Redesigning an antibody Fv against a mycobacterial DNA-binding protein

The target was a DNA-binding protein from Mycobacterium, possibly just one domain of it: MVAVLREVTAAPFANVRVDPAVTMSLLQRAAKDQATLVISYLDAAGVATQRVVAPITLRGGQLVAFDSSSGRLRDFAIHRITSVVSAHDR

The starting binder was this antibody Fv: VH: EVQLQESGPSLVKPSQTLSLTCSVTGDSVTSDDWSWIRKFPGNKLEYMGYIFIFGSTYYHPSLKSRISITRDTSKNQHYLQLSSVTTEDTATYYCANERLGYWGEGTLVTVSA VL: DIVLTQSPATLSVTPGDSVSLSCRASQSVSDYLHWYQQKSHESPRLLIKYAATLHSGIPSRFSGSGSGTDFTLSINSVETEDFGMYFCQQDANKPSTFGGGTKLEIK

Predicted starting complex, target first:
């Protein structure tokens, strides 16, 4: 089964895990293109959440991105990102 | 390694404009968000606003008619202006980059006739 | 505005005690909750980001937990330099807000 996610669709994302190398590539491309993504993110309590982000840069295992809900730059631990899709592909 | 230092007057008269400078060393004012936060007597902290990495601003709604946050990239500084001050504006003023945990030492500003 | 309620307002302890400080949000802030220490005549010092991430240079006796509305800062074996004010801050919703603080003082 394909574990790669590239767009927002009706497909169930909860059962698909994204290859870490693909995740890094998608984040780097989104930062270059100033694109908005929806990420699935495990918070500090291990709870799966969804965040709408615009990547700025990656450094030290962290994604620095605009978080749409707060309108601020935030750090996201890349190892806690479990899926990535484009927010504008619908 | 980033250092922030507030400077400006410690005493301002009511109805005047409070003007403060934040000098940043060890990083560029265009590389992140830079914030102003104040602490009132009685330990109440209020987030005043910030200037965003690309130059736009956000202001606390209660201050929006009186506040201006700007920057000068050549001097690596950002500035707070708060107009029409009253004694209720007496506070310690901090500049900060909260995401990275850098805060200035703070400057007490007293508004008194 | 999201109200952050910190309790207790004052906590008196002896060095070596372990303590927990509470911060409760009036609505969910996800994990966008940060903890600061502020000693007399000093600026705030960031301890914990995003509910549980220990900031660089902060001793491991500090830890944070919680998500949503209920958050805890824990200090395992309080040291004399730990006395002072502790604030939580939410940055999930504009405007960003701070709690009223907990004073940690020597018994």
């Amino acid at each position: 089964m394909v574990a790669v996610l590239r767009e927002v669709t009706a497909a169930p994302f909860a059962n698909v895990r994204v290859d870490p190398a693909v995740t890094m590539s998608l984040l780097q491309r989104a930062a270059k293109d100033q694109a908005t993504l929806v990420i699935s993110y495990l918070d500090a309590a291990g709870v799966a959440t969804q965040r709408v982000v615009a990547p700025i840069t990656l450094r030290g295992g962290q994604l620095v991105a605009f978080d749409s809900s707060s309108g601020r730059l935030r750090d996201f631990a890349i190892h806690r990102i479990t899926s990535v899709v484009s927010a504008h592909d619908r | 390694e980033v250092q922030l230092q507030e400077s400006g007057p410690s005493l301002v008269k009511p109805s005047q404009t409070l003007s403060l400078t934040c000098s940043v060393t060890g990083d560029s004012v265009t590389s992140d968000d830079w914030s102003w936060i104040r602490k009132f007597p009685g330990n109440k902290l209020e987030y005043m606003g910030y200037i965003f990495i690309f130059g736009s601003t956000y202001y606390h709604p209660s201050l929006k008619s009186r506040i201006s946050i700007t920057r000068d990239t050549s001097k690596n500084q950002h500035y707070l202006q708060l107009s029409s001050v009253t004694t209720e504006d007496t506070a310690t003023y901090y500049c900060a980059n909260e995401r990275l945990g850098y805060w200035g030492e703070g400057t007490l500003v007293t508004v008194s006739a | 505005d999201i109200v952050l309620t910190q309790s207790p307002a004052t906590l008196s302890v002896t060095p070596g005690d372990s303590v927990s400080l509470s911060c409760r949000a009036s609505q969910s802030v996800s994990d966008y909750l940060h903890w600061y220490q502020q000693k007399s005549h000093e600026s705030p010092r960031l301890l914990i980001k995003y509910a549980a991430t220990l900031h660089s240079g902060i001793p491991s006796r500090f830890s944070g937990s919680g998500s949503g509305t209920d958050f805890t800062l824990s200090i395992n074996s309080v040291e004399t330099e730990d006395f002072g004010m502790y604030f939580c801050q939410q940055d999930a919703n504009k405007p960003s807000t701070f709690g009223g603080g907990t004073k940690l003082e020597i018994k």

The site lay mostly on strands, where target R51, R72 and R74 mixed with acidic D43, D67 and D75 and hydrophobic V64, F66 and L73. At the start, the heavy chain covered F66, R72 and L73, the light chain faced D43 and R51, and both reached R74 and D75.

All structures and binding effects here came from computation, not experiment. Residues are numbered sequentially along each chain, not by an antibody scheme. Each candidate was built on, and compared with, the best design so far, called the template.

1. Heavy-chain D33Q/F52D improved predicted binding. In CDR-H1, D33 had formed a salt bridge with target R72 and rested on L73, while in CDR-H2, F52 had packed against target F66. Both replacements only grazed the target, and light-chain D91 shifted its packing from target R74 to R72. These contacts did not explain the gain, and neither change was tested alone. Both entered the template.

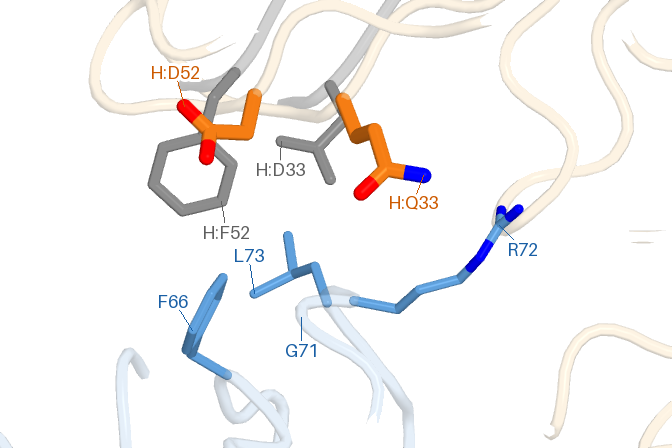
Heavy-chain D33Q/F52D near target F66, G71, R72 and L73, with old side chains in gray, new ones in orange and target residues in blue. Only one of the repeated predictions is pictured each time, with dashes for its possible hydrogen bonds; the text goes by what most predictions agree on, which may be fewer bonds.

2. With light-chain Y32F/S96F, predicted binding was reduced. Y32 in CDR-L1 had hydrogen-bonded to target R51 and packed on R74. Phenylalanine lay against both arginines but lacked the hydroxyl for that bond. F96 in CDR-L3 reached target R72, where serine had made no steady contact, while light-chain D91 lost its packing there. The missing bond may have outweighed the added nonpolar contact.

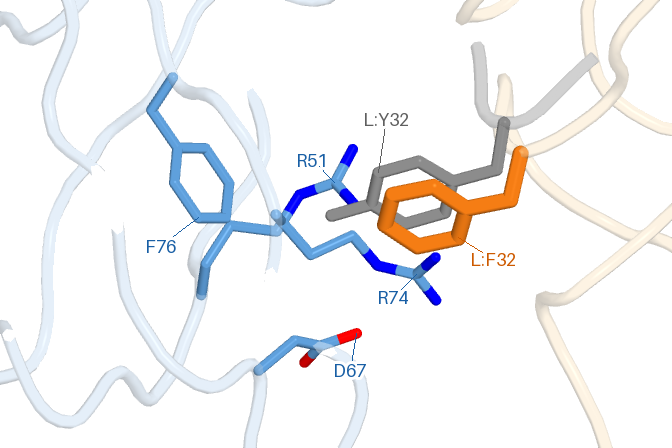
Light-chain Y32F with target R51, D67, R74 and F76.

3. Heavy-chain F54L with light-chain A51S reduced predicted binding. F54 in CDR-H2 had packed on target F66, but leucine made no lasting contact, and heavy-chain Y50 lost its hydrogen bond to the target G71 backbone. In CDR-L2, alanine and serine alike only brushed target A44, so the lost aromatic ring seemed the likelier cause.

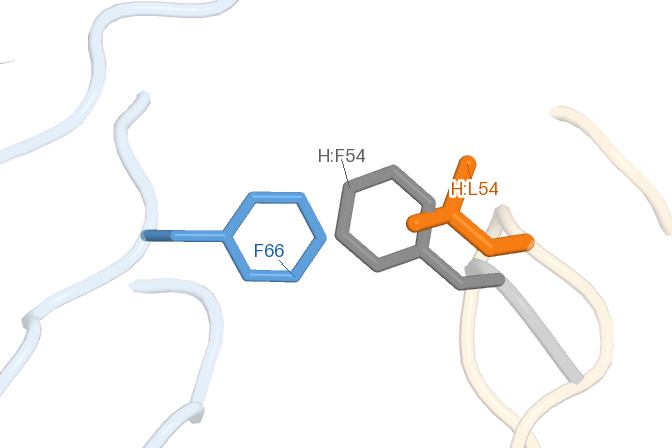
Heavy-chain F54L beside target F66.

4. Light-chain Y32R/S96K sharply reduced predicted binding. No reliable complex emerged, so the new contacts were unknown. The changes added two positive charges facing an arginine-rich surface, one replacing the tyrosine that had engaged target R51 and R74. Repulsion was a plausible explanation.

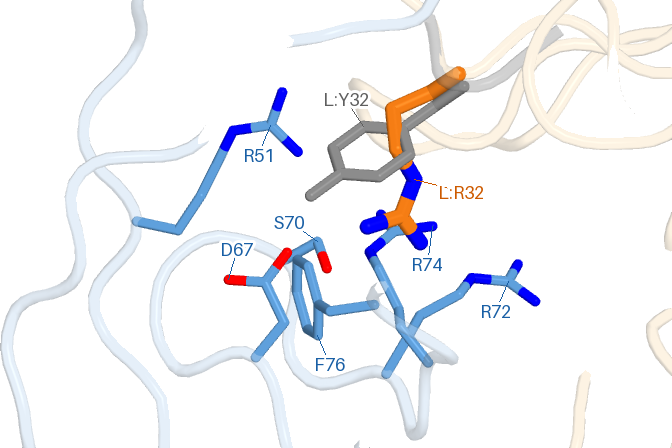
Light-chain Y32R, laid onto the template's pose, near target R51, D67, R72 and R74.

5. For heavy-chain Y50P with light-chain D31Q, predicted binding was greatly reduced. Y50 in CDR-H2 had bonded to the target G71 backbone and packed on R72, and proline did neither. In CDR-L1, Q31 kept the aspartate's contacts with target D43 and A44 but exchanged the R51 salt bridge for a hydrogen bond to R80. Light-chain S30 also let go of R51. Either change could have been costly.

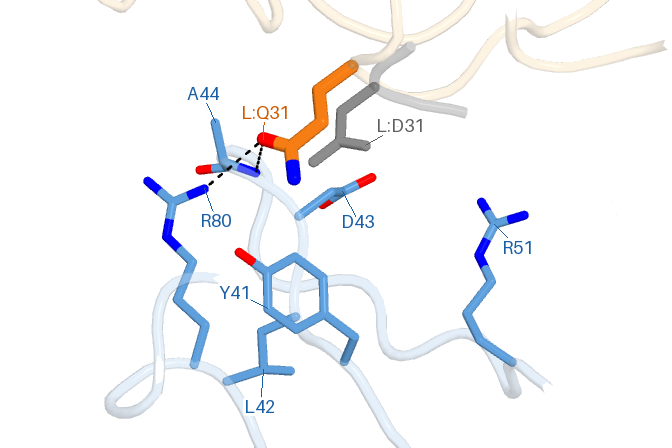
Light-chain D31Q among target D43, A44, R51 and R80.

6. Light-chain Y32R alone also reduced predicted binding steeply. Again the binder could not be placed with confidence. This change was therefore sufficient without S96K, probably because it put a positive charge where tyrosine had met target R51 and R74.

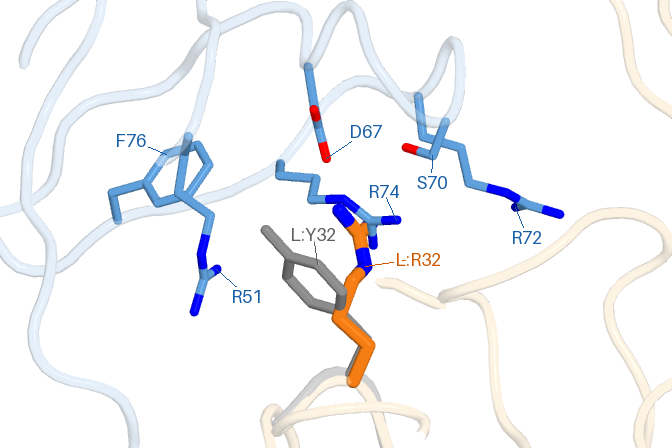
Light-chain Y32R, superimposed on the template's pose, with target R51, D67, R72 and R74.

7. Light-chain Y32E left predicted binding essentially unchanged. Glutamate replaced the tyrosine's hydrogen bond with salt bridges to target R51 and R74, and light-chain D31 also paired with R74. However, these two acids lay close to target D67 and D43, respectively. Light-chain D91 lost its bonds to R74, and light-chain Y50 lost a hydrogen bond to D75. Gains and losses apparently cancelled, and the template stayed.

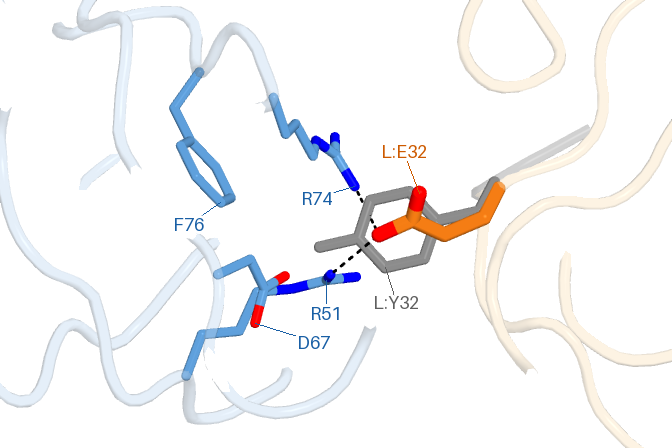
Light-chain Y32E with target R51, D67, R74 and F76.

8. Predicted binding was strongly reduced by light-chain Y50R/D91Q. In the template, Y50 in CDR-L2 had packed on and hydrogen-bonded to target D75, while D91 in CDR-L3 had formed a salt bridge with R74. The candidate gave no dependable pose. Adding a positive charge and removing a negative one probably suited the nearby arginines poorly.

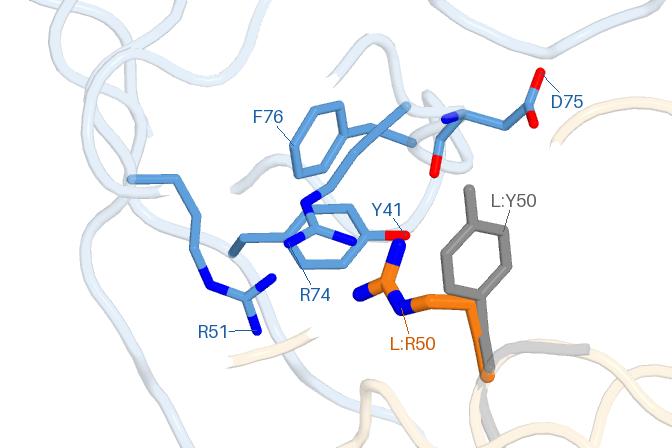
Light-chain Y50R, laid onto the template's pose, near target R51, R74 and D75.

9. Heavy-chain D32I greatly reduced predicted binding. This CDR-H1 aspartate had made only glancing contact with target L73, yet with isoleucine no convincing complex was found. So slight a contact could not explain the loss. The aspartate may have supported the loop's shape or the binder's overall charge.

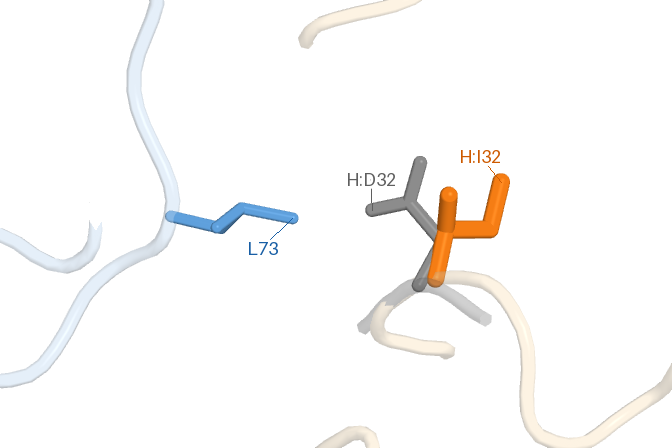
Heavy-chain D32I, overlaid on the template's pose, beside target L73.

10. Light-chain Y32V/D91N brought a large reduction in predicted binding. Valine lost the tyrosine's bond to target R51 and scarcely reached R74. N91 hydrogen-bonded to target R72 but gave up the R74 salt bridge. Although light-chain D31 picked up R74, light-chain S30 lost its bond to R51 and light-chain Y50 its bonds to D75. The thinner polar network was a likely cause.

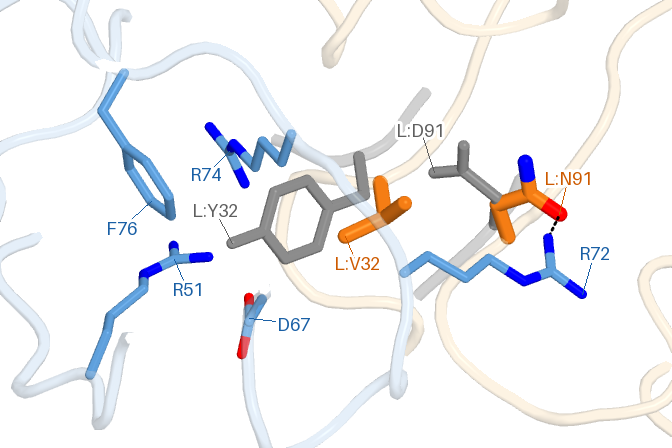
Light-chain Y32V/D91N with target R51, D67, R72 and R74.

11. With light-chain Y32F/D91S, predicted binding was again much reduced. The pair removed the hydroxyl that had bonded to target R51 and the carboxylate that had paired with R74, and no trustworthy pose remained. It fared worse than Y32F/S96F, suggesting that D91 mattered, though the comparison did not isolate it.

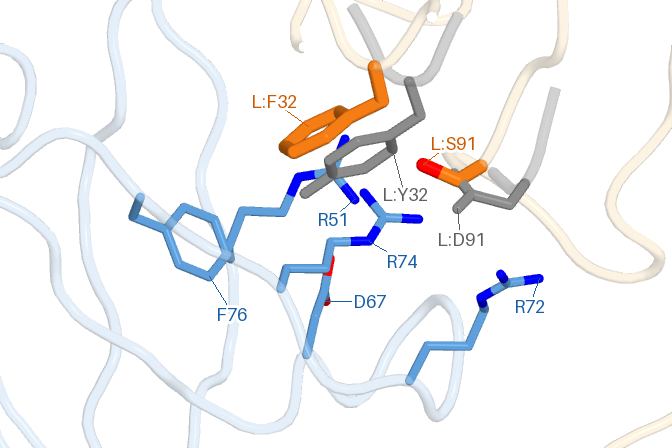
Light-chain Y32F/D91S near target R51, D67, R72 and R74.

12. Heavy-chain D52V/E98W reduced predicted binding severely. D52 had only skimmed target F66, but E98 in CDR-H3 had formed a salt bridge with R72. The candidate could not be positioned reliably. Losing two negative charges, or crowding by the bulky tryptophan, might have been responsible.

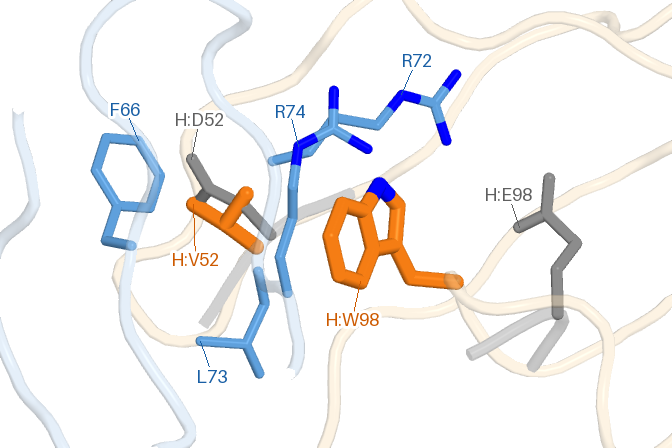
Heavy-chain D52V/E98W, laid onto the template's pose, with target F66, R72, L73 and R74.

13. Predicted binding was about unchanged with light-chain S30P/Y32T. Both CDR-L1 positions gave up hydrogen bonds to target R51. Instead, proline packed on target T49 and threonine bonded to R74. Heavy-chain Q33 and S35 gained contacts with R72, while light-chain Y50 loosened its hold on D75. The new contacts apparently compensated, showing that position 32 need not be aromatic, but the template was kept.

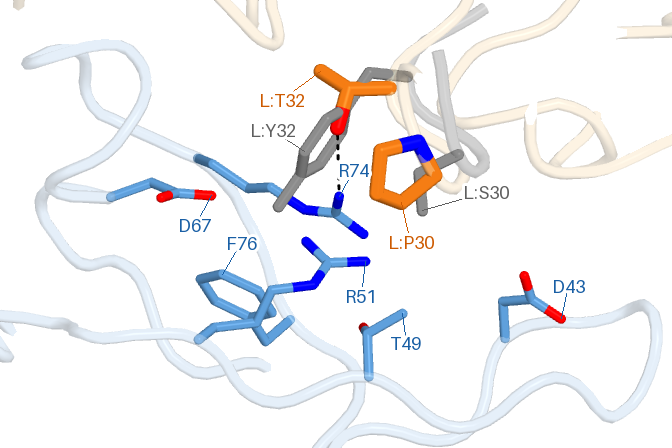
Light-chain S30P/Y32T near target T49, R51, D67 and R74.

14. Light-chain Y32D improved predicted binding. Where tyrosine had offered a hydrogen bond and packing, aspartate formed salt bridges with target R51 and R74, despite lying near D67. Light-chain D31 joined it on R74 as light-chain D91 released that arginine, and heavy-chain Q33 settled against target R72 and L73. Glutamate had made much the same contacts without a gain, so the shorter side chain perhaps placed the charge better. This candidate became the template.

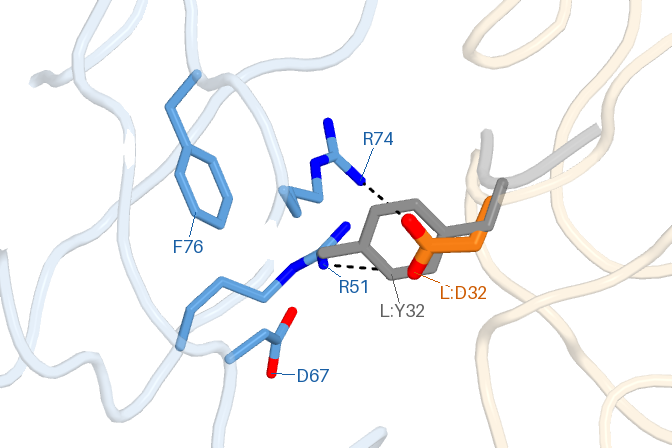
Light-chain Y32D with target R51, D67, R74 and F76.

15. Light-chain K49N/Y50R reduced predicted binding by a wide margin. Framework position 49 had no steady target contact before or after. R50 kept the tyrosine's bond to the target D75 backbone but lost its packing on R74 and D75, and brought positive charge close to R51 and R74. Light-chain D91 regained R74 while light-chain D31 lost it. Repulsion seemed likely, consistent with the earlier Y50R candidate.

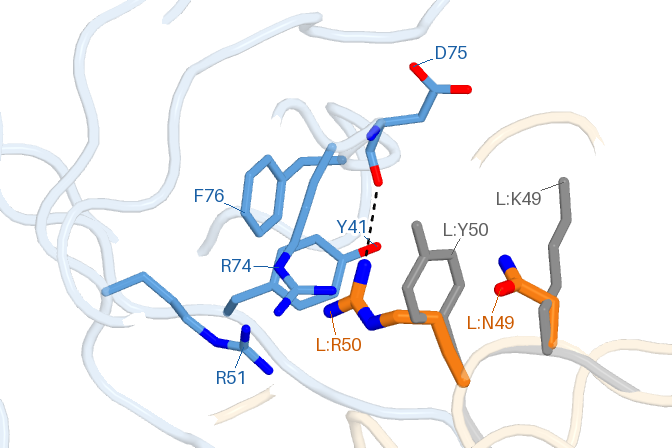
Light-chain K49N/Y50R, with the old binder laid onto the new pose, near target R51, R74 and D75.

16. Heavy-chain F54Y with light-chain P95Q improved predicted binding. Tyrosine preserved the phenylalanine's packing on target F66, while position 95 in CDR-L3 had no steady contact either way. Heavy-chain Y50 gained a bond to the target S70 backbone and packing on G71, and heavy-chain I53 met L73. Heavy-chain Y47 and E98 lost their bonds to R72, as did light-chain S30 to R51. A small repositioning may have helped, but neither change could be credited alone. Both were kept.

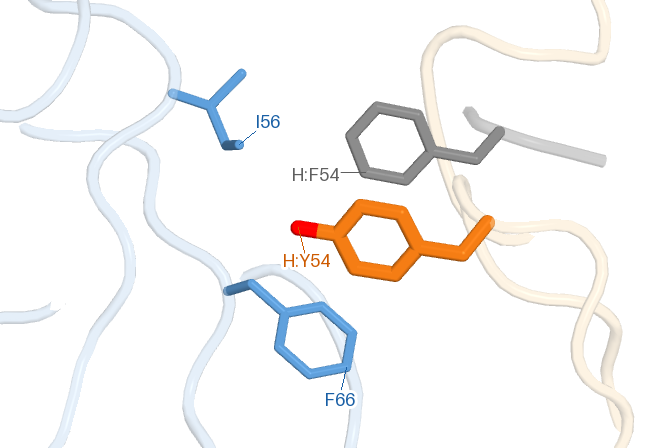
Heavy-chain F54Y beside target I56 and F66.

That candidate was the best overall, with a confidently modelled interface and predicted binding greatly improved over the start. It carried heavy-chain D33Q/F52D/F54Y and light-chain Y32D/P95Q: VH: EVQLQESGPSLVKPSQTLSLTCSVTGDSVTSDQWSWIRKFPGNKLEYMGYIDIYGSTYYHPSLKSRISITRDTSKNQHYLQLSSVTTEDTATYYCANERLGYWGEGTLVTVSA VL: DIVLTQSPATLSVTPGDSVSLSCRASQSVSDDLHWYQQKSHESPRLLIKYAATLHSGIPSRFSGSGSGTDFTLSINSVETEDFGMYFCQQDANKQSTFGGGTKLEIK

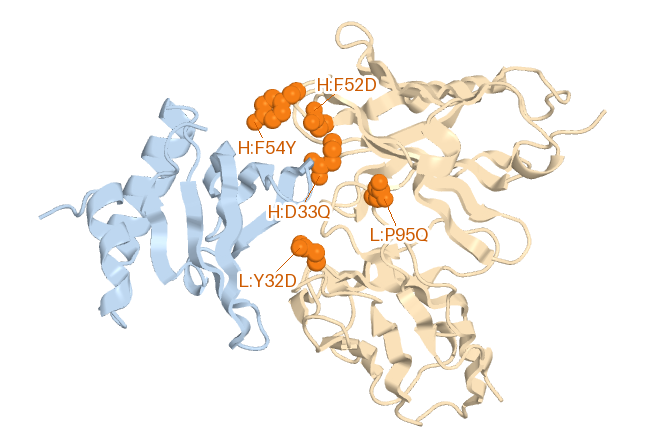
The final complex, with the target in pale blue, the binder in pale orange and side chains that differ from the start as orange spheres.

For this target, the predictions favored negative charge facing R51 and R74, supplied by light-chain D31 and D32. Light-chain position 32 gave the clearest lesson, with aspartate preferred, glutamate merely matching tyrosine and arginine strongly disfavored. Around target I56, F66 and L73, the preferred design offered nonpolar packing from heavy-chain I53 and an aromatic ring at heavy-chain 54. Tyrosine at position 50 of each chain combined packing with backbone hydrogen bonds, the heavy chain's to target S70 and G71 and the light chain's to D75. Heavy-chain R99, never varied, paired with D75, while heavy-chain Q33 and light-chain D91, N93 and K94 gathered around R72.

The predictions argued against new positive charge near the target's arginines and against isoleucine at heavy-chain 32. They also favored keeping light-chain D91 and both Y50 residues, although those were only replaced alongside other changes. Individual salt bridges to R72 appeared dispensable, since predicted binding twice improved as one disappeared.